The site on this DUF4268 domain-containing protein posed a problem of mixed chemistry: its strands and loops set charged side chains beside aliphatic and aromatic ones, and an antibody Fv had to accommodate both. All structures and binding outcomes here were computed, with no affinity measurements behind them.

Target: MSHMPILDSFRHWMQQEQKWLQRSCITTEERKQDDTLCNDDSFEPFIGYIHESKKAIGQVTLWVSRQMEFEVINLATEERLLWTYVEQIEEQEASFKKILEPYFDALQSGDKV

Starting Fv: VH: QVQLQESGPGLVKPSETLSLTCTVSGFTSKSYRIHWVRQAPGKGLEWLGVITGSENTYYNTPFTSRLTISVDTSKNQFSLKLSSVTAADTAVYYCARRDLGFSIHWGQGTLVTVSS VL: EIVLTQSPDFQSVTPKEKVTITCRASQSVDVNLHWYQQKPDQSPKLLIKHASVLLSGIPSRFSGSGSGTDFTLTINSLEAEDAATYYCQQDFEYPETFGQGTKLEIK

Computed backbone of the complex, before any changes:
């Protein structure tokens, strides 16, 4: 039994999306938490991903507090295409696809959404 | 797990070039930007410039003629060079890495004193 | 260039009191305004990003608000450890700029 179920759910969902992402020419890299911070009073577990398309690069982070943040920039112009912060993802909002639709749309188009 | 360390000489003579390096370790991506910020003793923070993952540079207006920010990607080393220094350039110099989502990691800073 | 003006420059405060620091931008920066805390001989520490987003690990007594040109950092029941200098910063456009700083001391 995981004591961080929302993070495990997000990792599982991202793994399920890999076939679609690969067909869309979007690469996925998981950001690793620095283990040296686990004794820090400010430590909060998270899972994060970096996605890169031919046109754009994005980053999404989800914390155990259910905060989520994502941003996309255009690789050629460095223009910010999207920035979104969700203070708390509700339990039934485990539909990560709906939440991240604008994120992946910006990655594919290279345009503001 | 991103760590930054500034290094360079602590003493520089007037009219010479101040030269610092910032070595970045840990996770890196093309989305990052390396900023240089300085702080004169007892004063506030002053933004100097940035180099982006695409190696574009942007400088604060007073420094455009004297400042060069560069990168050696083979060593993950970022450099700051400030020419024609005076006592007014005495400061603690910081490098800072900013990633997407405004995640920022500061180096510990290095004091550079300009004195004859 | 966007000038950020903080108020006050200095404030001596009693523990448990509410502290308000303002930052006014010379032109709109939308929500691209961030707040740092800096203690003596330390690097700046990011407290709040994008005007109101509290960083993980920062005590909930800190909050930020505003958009456009007028921004506020609030410490809602000051603790002794909050004695520091506070800076606002904009990244709306290059060159990026910092406010002049607000120094808080404990009475």

The prefixes H: and L: mark the binder's heavy and light chains, and unprefixed residues belong to the target. Numbering is sequential along each chain. Each candidate was compared with its parent, the best design up to that point.

H:G101L replaced a CDR-H3 glycine whose only contact was a backbone hydrogen bond to Glu71. The candidate behaved as a greatly improved binder in the prediction and became the parent. Leucine kept that bond and packed against Gln59, Glu69, Phe70 and Glu71, although H:Leu100 lost its backbone bond to Gln59. The side chain probably filled space left vacant over the strands, where even polar residues offer carbon surface.

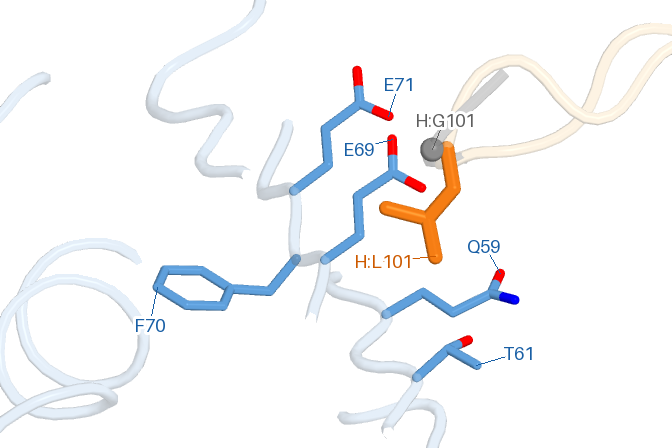
H:G101L is shown with Gln59, Glu69, Phe70 and Glu71, with the old residue gray, the new one orange and the target blue. These views use one predicted model apiece and draw its polar contacts as dashes; some don't hold up in repeat predictions, and the text doesn't count them.

H:K30Y changed a CDR-H1 lysine that had no persistent target contact. Predicted affinity was far lower than the parent's. Tyrosine found no steady partner either, so the contacts did not explain the loss.

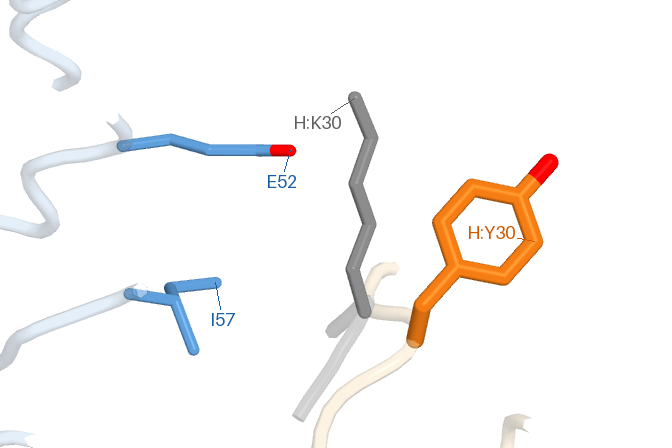
H:K30Y is shown with Glu52 and Ile57.

H:S31I enlarged a CDR-H1 serine that rested on Ile57. With this change, computed affinity fell. Isoleucine reached Ile57, Ile73 and Leu75, but H:Leu100 lost contact with Gly58 and L:Asn32 lost its hydrogen bond to Arg80. The extra bulk may have disturbed the fit elsewhere.

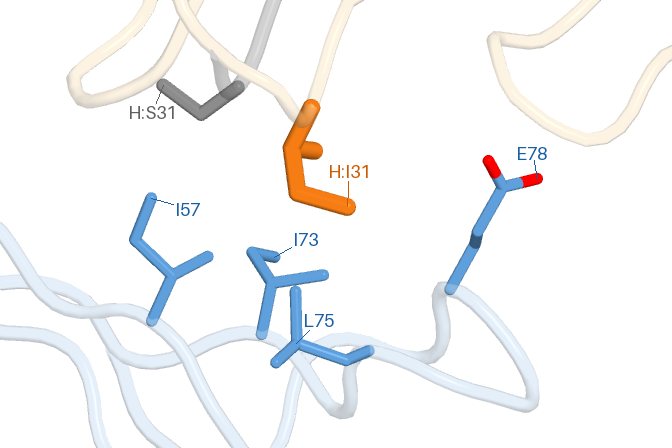
H:S31I appears beside Ile57, Ile73 and Leu75.

H:L101Q put an amide in place of the leucine covering Gln59 and Glu69 through Glu71. Modelled binding held steady, and the parent was retained. Glutamine still lay against Gln59 and Glu69, and it hydrogen-bonded to their backbones and to the Gln59 and Thr61 side chains. These bonds plausibly compensated for reduced packing.

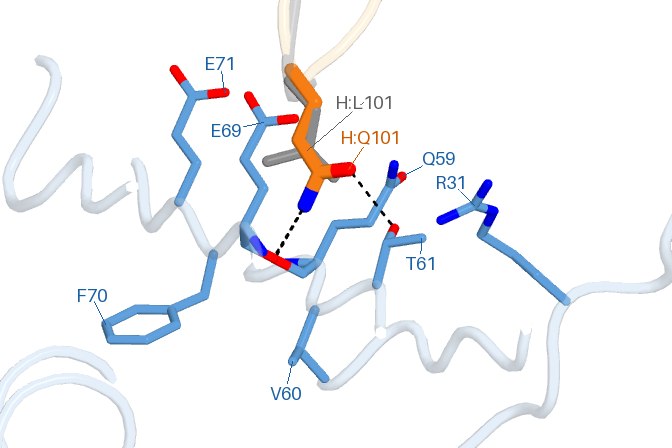
H:L101Q is drawn with Gln59, Thr61, Glu69 and Glu71.

H:G53S added a hydroxyl side chain where a CDR-H2 glycine had only grazed Glu78. The candidate was predicted to be equivalent to the parent and was set aside. Serine hydrogen-bonded to Glu78, perhaps gaining little over the water it would displace.

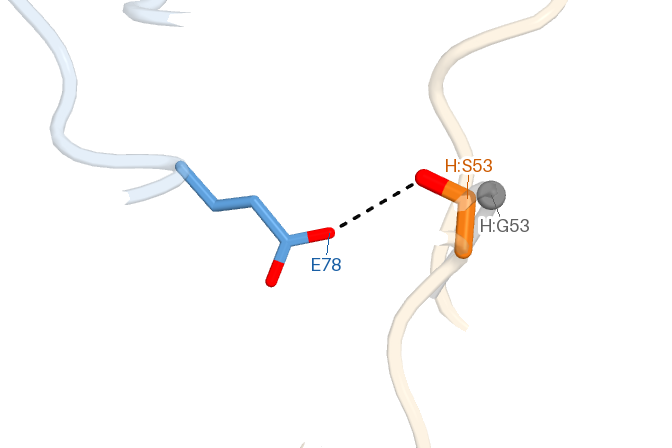
H:G53S is shown with Glu78.

L:K49R exchanged a framework lysine that formed a salt bridge with Glu69. Relative to the parent, expected affinity was much lower. Arginine preserved the bridge, but hydrogen bonds from H:Ser54 to Glu78 and from L:Ser56 to the Ser42 backbone disappeared. Accommodating the broader guanidinium group may have shifted the Fv.

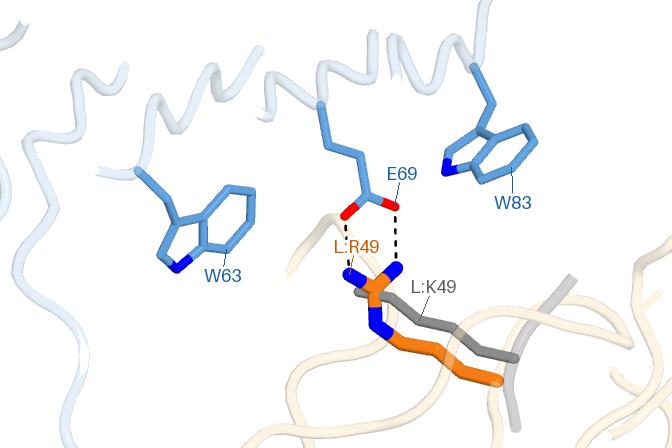
L:K49R appears with Trp63, Glu69 and Trp83.

H:G53Y introduced an aromatic ring at the glycine that skimmed Glu78. Predicted affinity rose, and this candidate became the parent. Tyrosine packed against Ile73, Leu75 and Glu78 and hydrogen-bonded to the Leu75 backbone, while H:Lys30 came into contact with Glu52. The ring likely helped by reaching nonpolar surface beyond the range of glycine or serine.

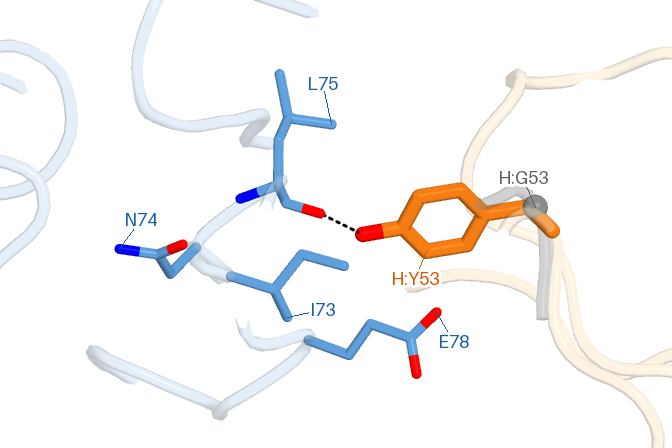
H:G53Y is drawn with Ile73, Leu75 and Glu78.

H:T28Y/H:L101T altered a CDR-H1 threonine with no stable contact and the leucine lying across Gln59 and Glu69 through Glu71. Binding weakened in the model. H:Tyr28 merely brushed Glu29, while H:Thr101 bonded to Gln59 but packed only against Glu69 and Phe70. H:Tyr53 also lost its hold on Ile73 and Leu75. Reduced packing was a plausible cause, although neither change was tested alone.

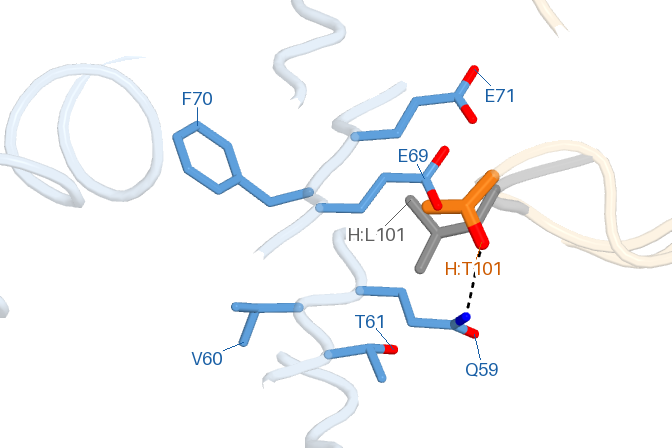
H:L101T is shown with Gln59, Glu69, Phe70 and Glu71.

H:L100N replaced the CDR-H3 leucine that spanned Ile57, Gly58, Gln59, Glu71 and Ile73. The candidate was modelled as a severely compromised binder. Asparagine retained only the Gln59 contact, and H:Tyr53 parted from Ile73. Although similar to leucine in shape, the polar amide was probably a poor partner for the isoleucines.

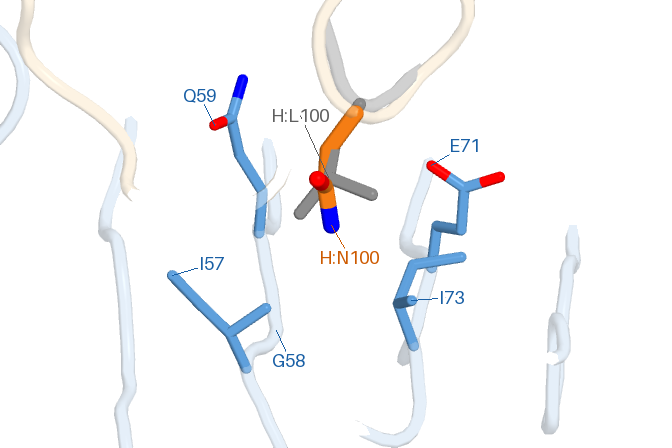
H:L100N appears with Ile57, Gln59, Glu71 and Ile73.

H:L101H substituted an imidazole for the leucine packed against Gln59, Glu69, Phe70 and Glu71. Computed affinity was far below the parent's. No reliable binding pose emerged, so new contacts could not be assigned. A rigid ring may have fitted poorly where the more flexible leucine and glutamine were accepted.

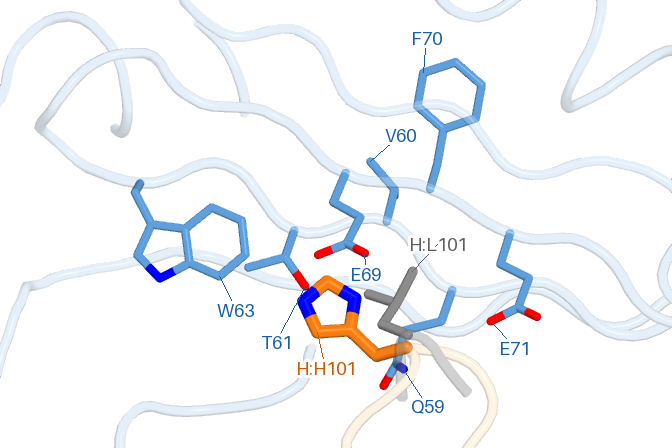
H:L101H is drawn with Gln59, Thr61, Glu69 and Glu71.

H:T52R placed a positive charge at a CDR-H2 threonine that packed against and hydrogen-bonded to Glu78. Predicted affinity stayed about where it was, and the change was not kept. Arginine formed a salt bridge with Glu78 and bonded to its backbone, but H:Tyr53 lost its Ile73 and Leu75 contacts. The gains and losses apparently cancelled.

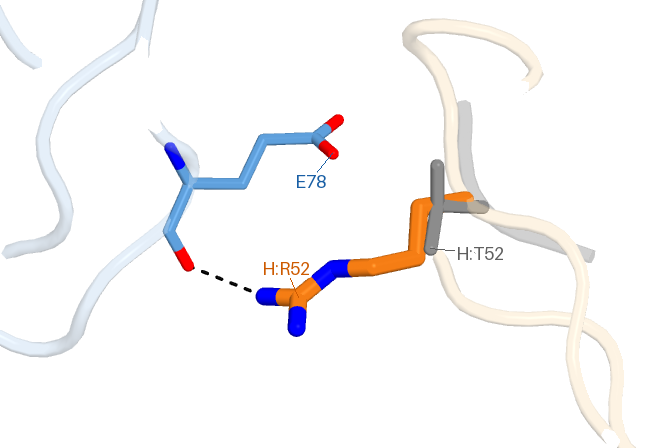
H:T52R is shown with Glu78.

H:Y53S/H:L101Q changed both the tyrosine on Ile73, Leu75 and Glu78 and the leucine over Gln59 and Glu69 through Glu71. Modelled binding weakened. Glutamine made the same hydrogen bonds as before, whereas serine scarcely reached Glu78. Because H:L101Q alone had been neutral in an earlier parent, removal of the tyrosine was the likelier cause.

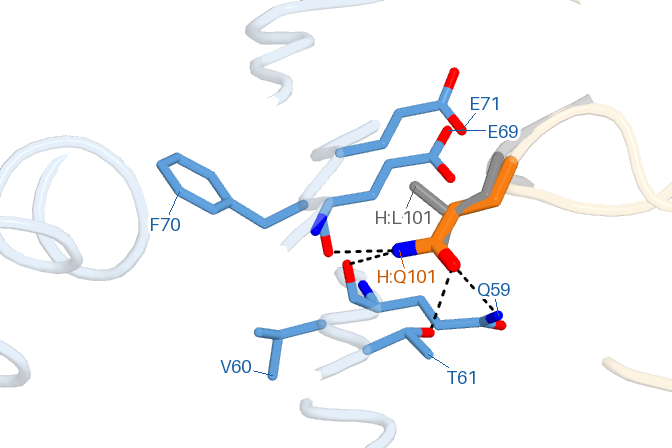
H:L101Q appears with Gln59, Thr61, Glu69 and Glu71.

H:S29N/H:L101D replaced a CDR-H1 serine in marginal contact with Ile50 and the leucine whose partners included Glu69 and Glu71. The candidate was predicted to be a much poorer binder, and its pose was uncertain. A carboxylate beside those glutamates would probably be repelled, but its effect was not separated from that of H:S29N.

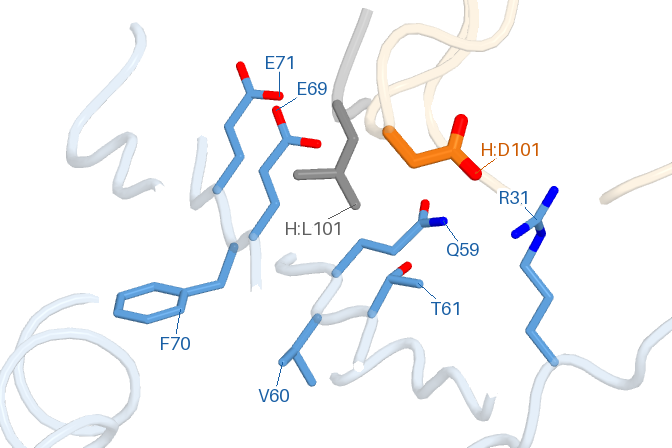
H:L101D is overlaid on the parent's pose, with Gln59, Glu69 and Glu71.

H:N56R/L:N32H changed a CDR-H2 asparagine hydrogen-bonded to Glu78 and a CDR-L1 asparagine that, in this parent, only grazed Arg80. Expected affinity was higher, and both changes were carried forward. H:Arg56 packed against Thr77 and bonded to the Ala76 and Thr77 backbones, while L:His32 lay against Arg80 and hydrogen-bonded to it. L:His50 switched its hydrogen bond from Arg80 to Trp83, and L:Asp91 gained a salt bridge with Arg80, although H:Ser54 lost a backbone bond to Glu78. Fuller engagement of this target loop likely helped, but neither change could be credited individually.

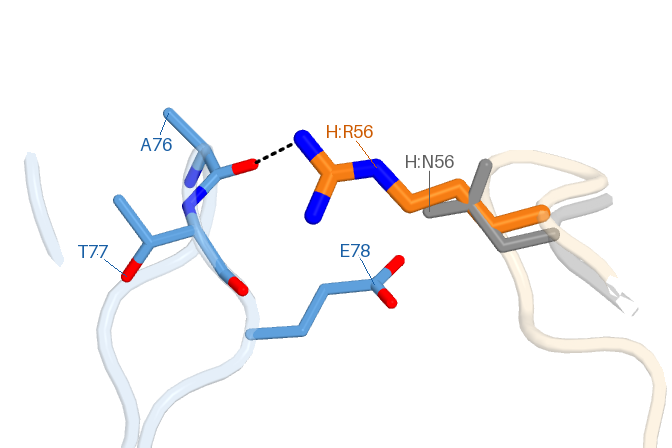
H:N56R is drawn with Ala76, Thr77 and Glu78.

H:T52Y/L:V53L enlarged the threonine bonded to Glu78 and a CDR-L2 valine seated against Trp83 and Tyr85. Computed affinity fell sharply, and the Fv could not be placed with confidence. Crowding at either position was possible, but there were no dependable contacts to show it.

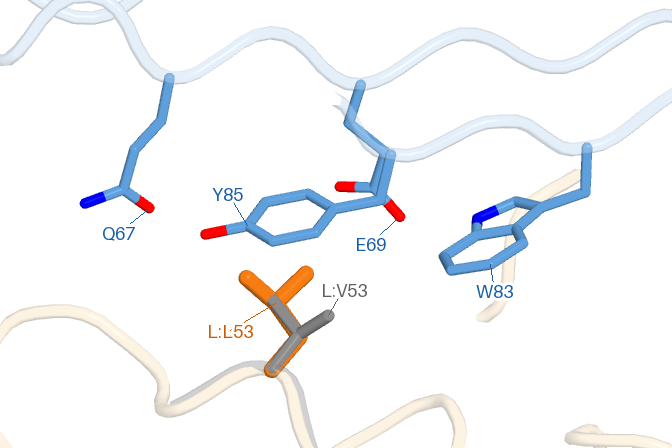
L:V53L is overlaid on the parent's pose, with Trp83 and Tyr85.

L:H32Y exchanged the histidine that packed against and hydrogen-bonded to Arg80. Predicted binding held steady, and histidine was retained. Tyrosine kept the packing without the bond, and H:Arg56 picked up contact with Glu78. A ring against Arg80 thus seemed to matter more than that particular hydrogen bond.

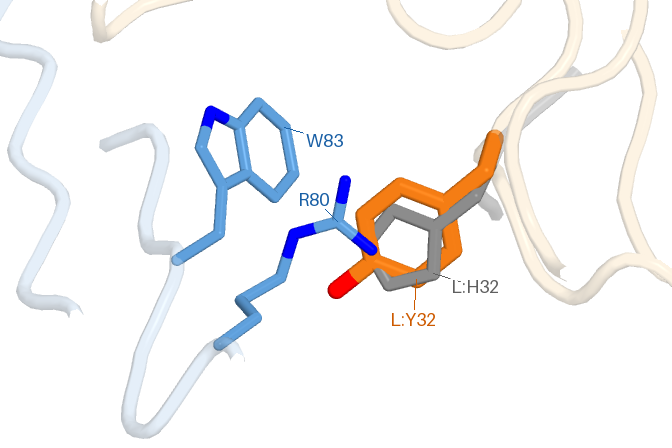
L:H32Y is shown with Arg80 and Trp83.

L:H50W enlarged a CDR-L2 histidine that rested on Trp83 and hydrogen-bonded to it. In the model, the candidate behaved as a badly compromised binder. Tryptophan touched Arg80 and Trp83 but lacked the bond. Also lost were the L:Asp91 salt bridge to Arg80, the L:Val31 contact with Trp83 and the L:Ser56 bond to Ser42, suggesting that the indole displaced its neighbours.

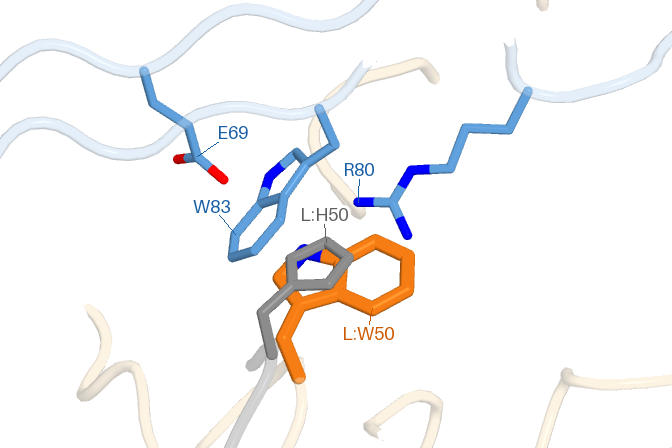
L:H50W appears with Glu69, Arg80 and Trp83.

H:R56N/H:L101N removed the arginine bonded to the Ala76 and Thr77 backbones and the leucine covering Gln59 and Glu69 through Glu71. Predicted affinity was far lower than the parent's, and no trustworthy pose was obtained. Loop hydrogen bonds and strand packing may both have suffered, but their shares remained unresolved.

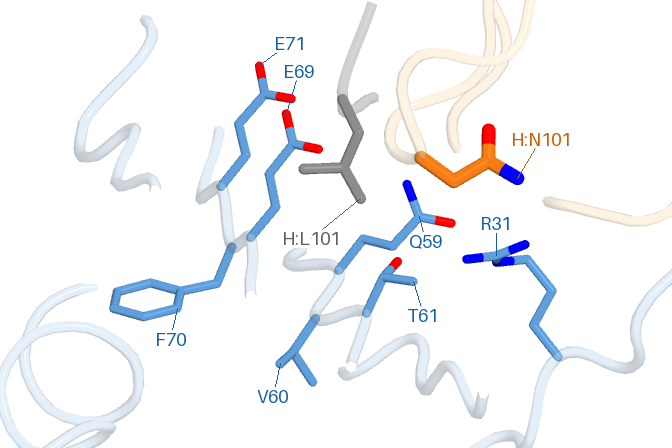
H:L101N is drawn with Gln59, Glu69, Phe70 and Glu71.

The best design overall carried H:G53Y/H:N56R/H:G101L/L:N32H. Its interface was modelled with confidence, and it was predicted to bind far better than the starting Fv.

Final Fv: VH: QVQLQESGPGLVKPSETLSLTCTVSGFTSKSYRIHWVRQAPGKGLEWLGVITYSERTYYNTPFTSRLTISVDTSKNQFSLKLSSVTAADTAVYYCARRDLLFSIHWGQGTLVTVSS VL: EIVLTQSPDFQSVTPKEKVTITCRASQSVDVHLHWYQQKPDQSPKLLIKHASVLLSGIPSRFSGSGSGTDFTLTINSLEAEDAATYYCQQDFEYPETFGQGTKLEIK

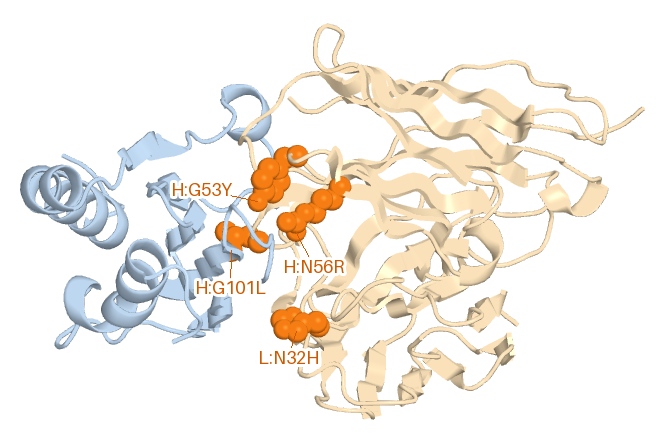
The final complex is shown with the target pale blue, the binder pale orange and the side chains that differ from the start as orange spheres.

Taken together, the predictions favored a binder that covered the target's strands with CDR-H3 side chains: leucine at H:100 against Ile57 and Ile73, and leucine or glutamine at H:101 over Gln59 and Glu69. Along the stretch from Leu75 to Glu78, they favored tyrosine at H:53 and a hydrogen-bond donor, threonine or arginine, at H:52. Arginine at H:56 was favored together with a ring at L:32, either histidine or tyrosine, against Arg80. The preferred light chain also kept L:Lys49 paired with Glu69, L:Asp91 paired with Arg80, and the compact L:His50 and L:Val53 against Trp83.

The predictions disfavored asparagine at H:100 and glycine or histidine at H:101, where short polar or acidic residues also fared poorly, though only in paired changes. They likewise argued against the bulkier replacements tried at H:30, H:31, L:49 and L:50. Added contacts tended to bring no predicted benefit when they came at the expense of established packing.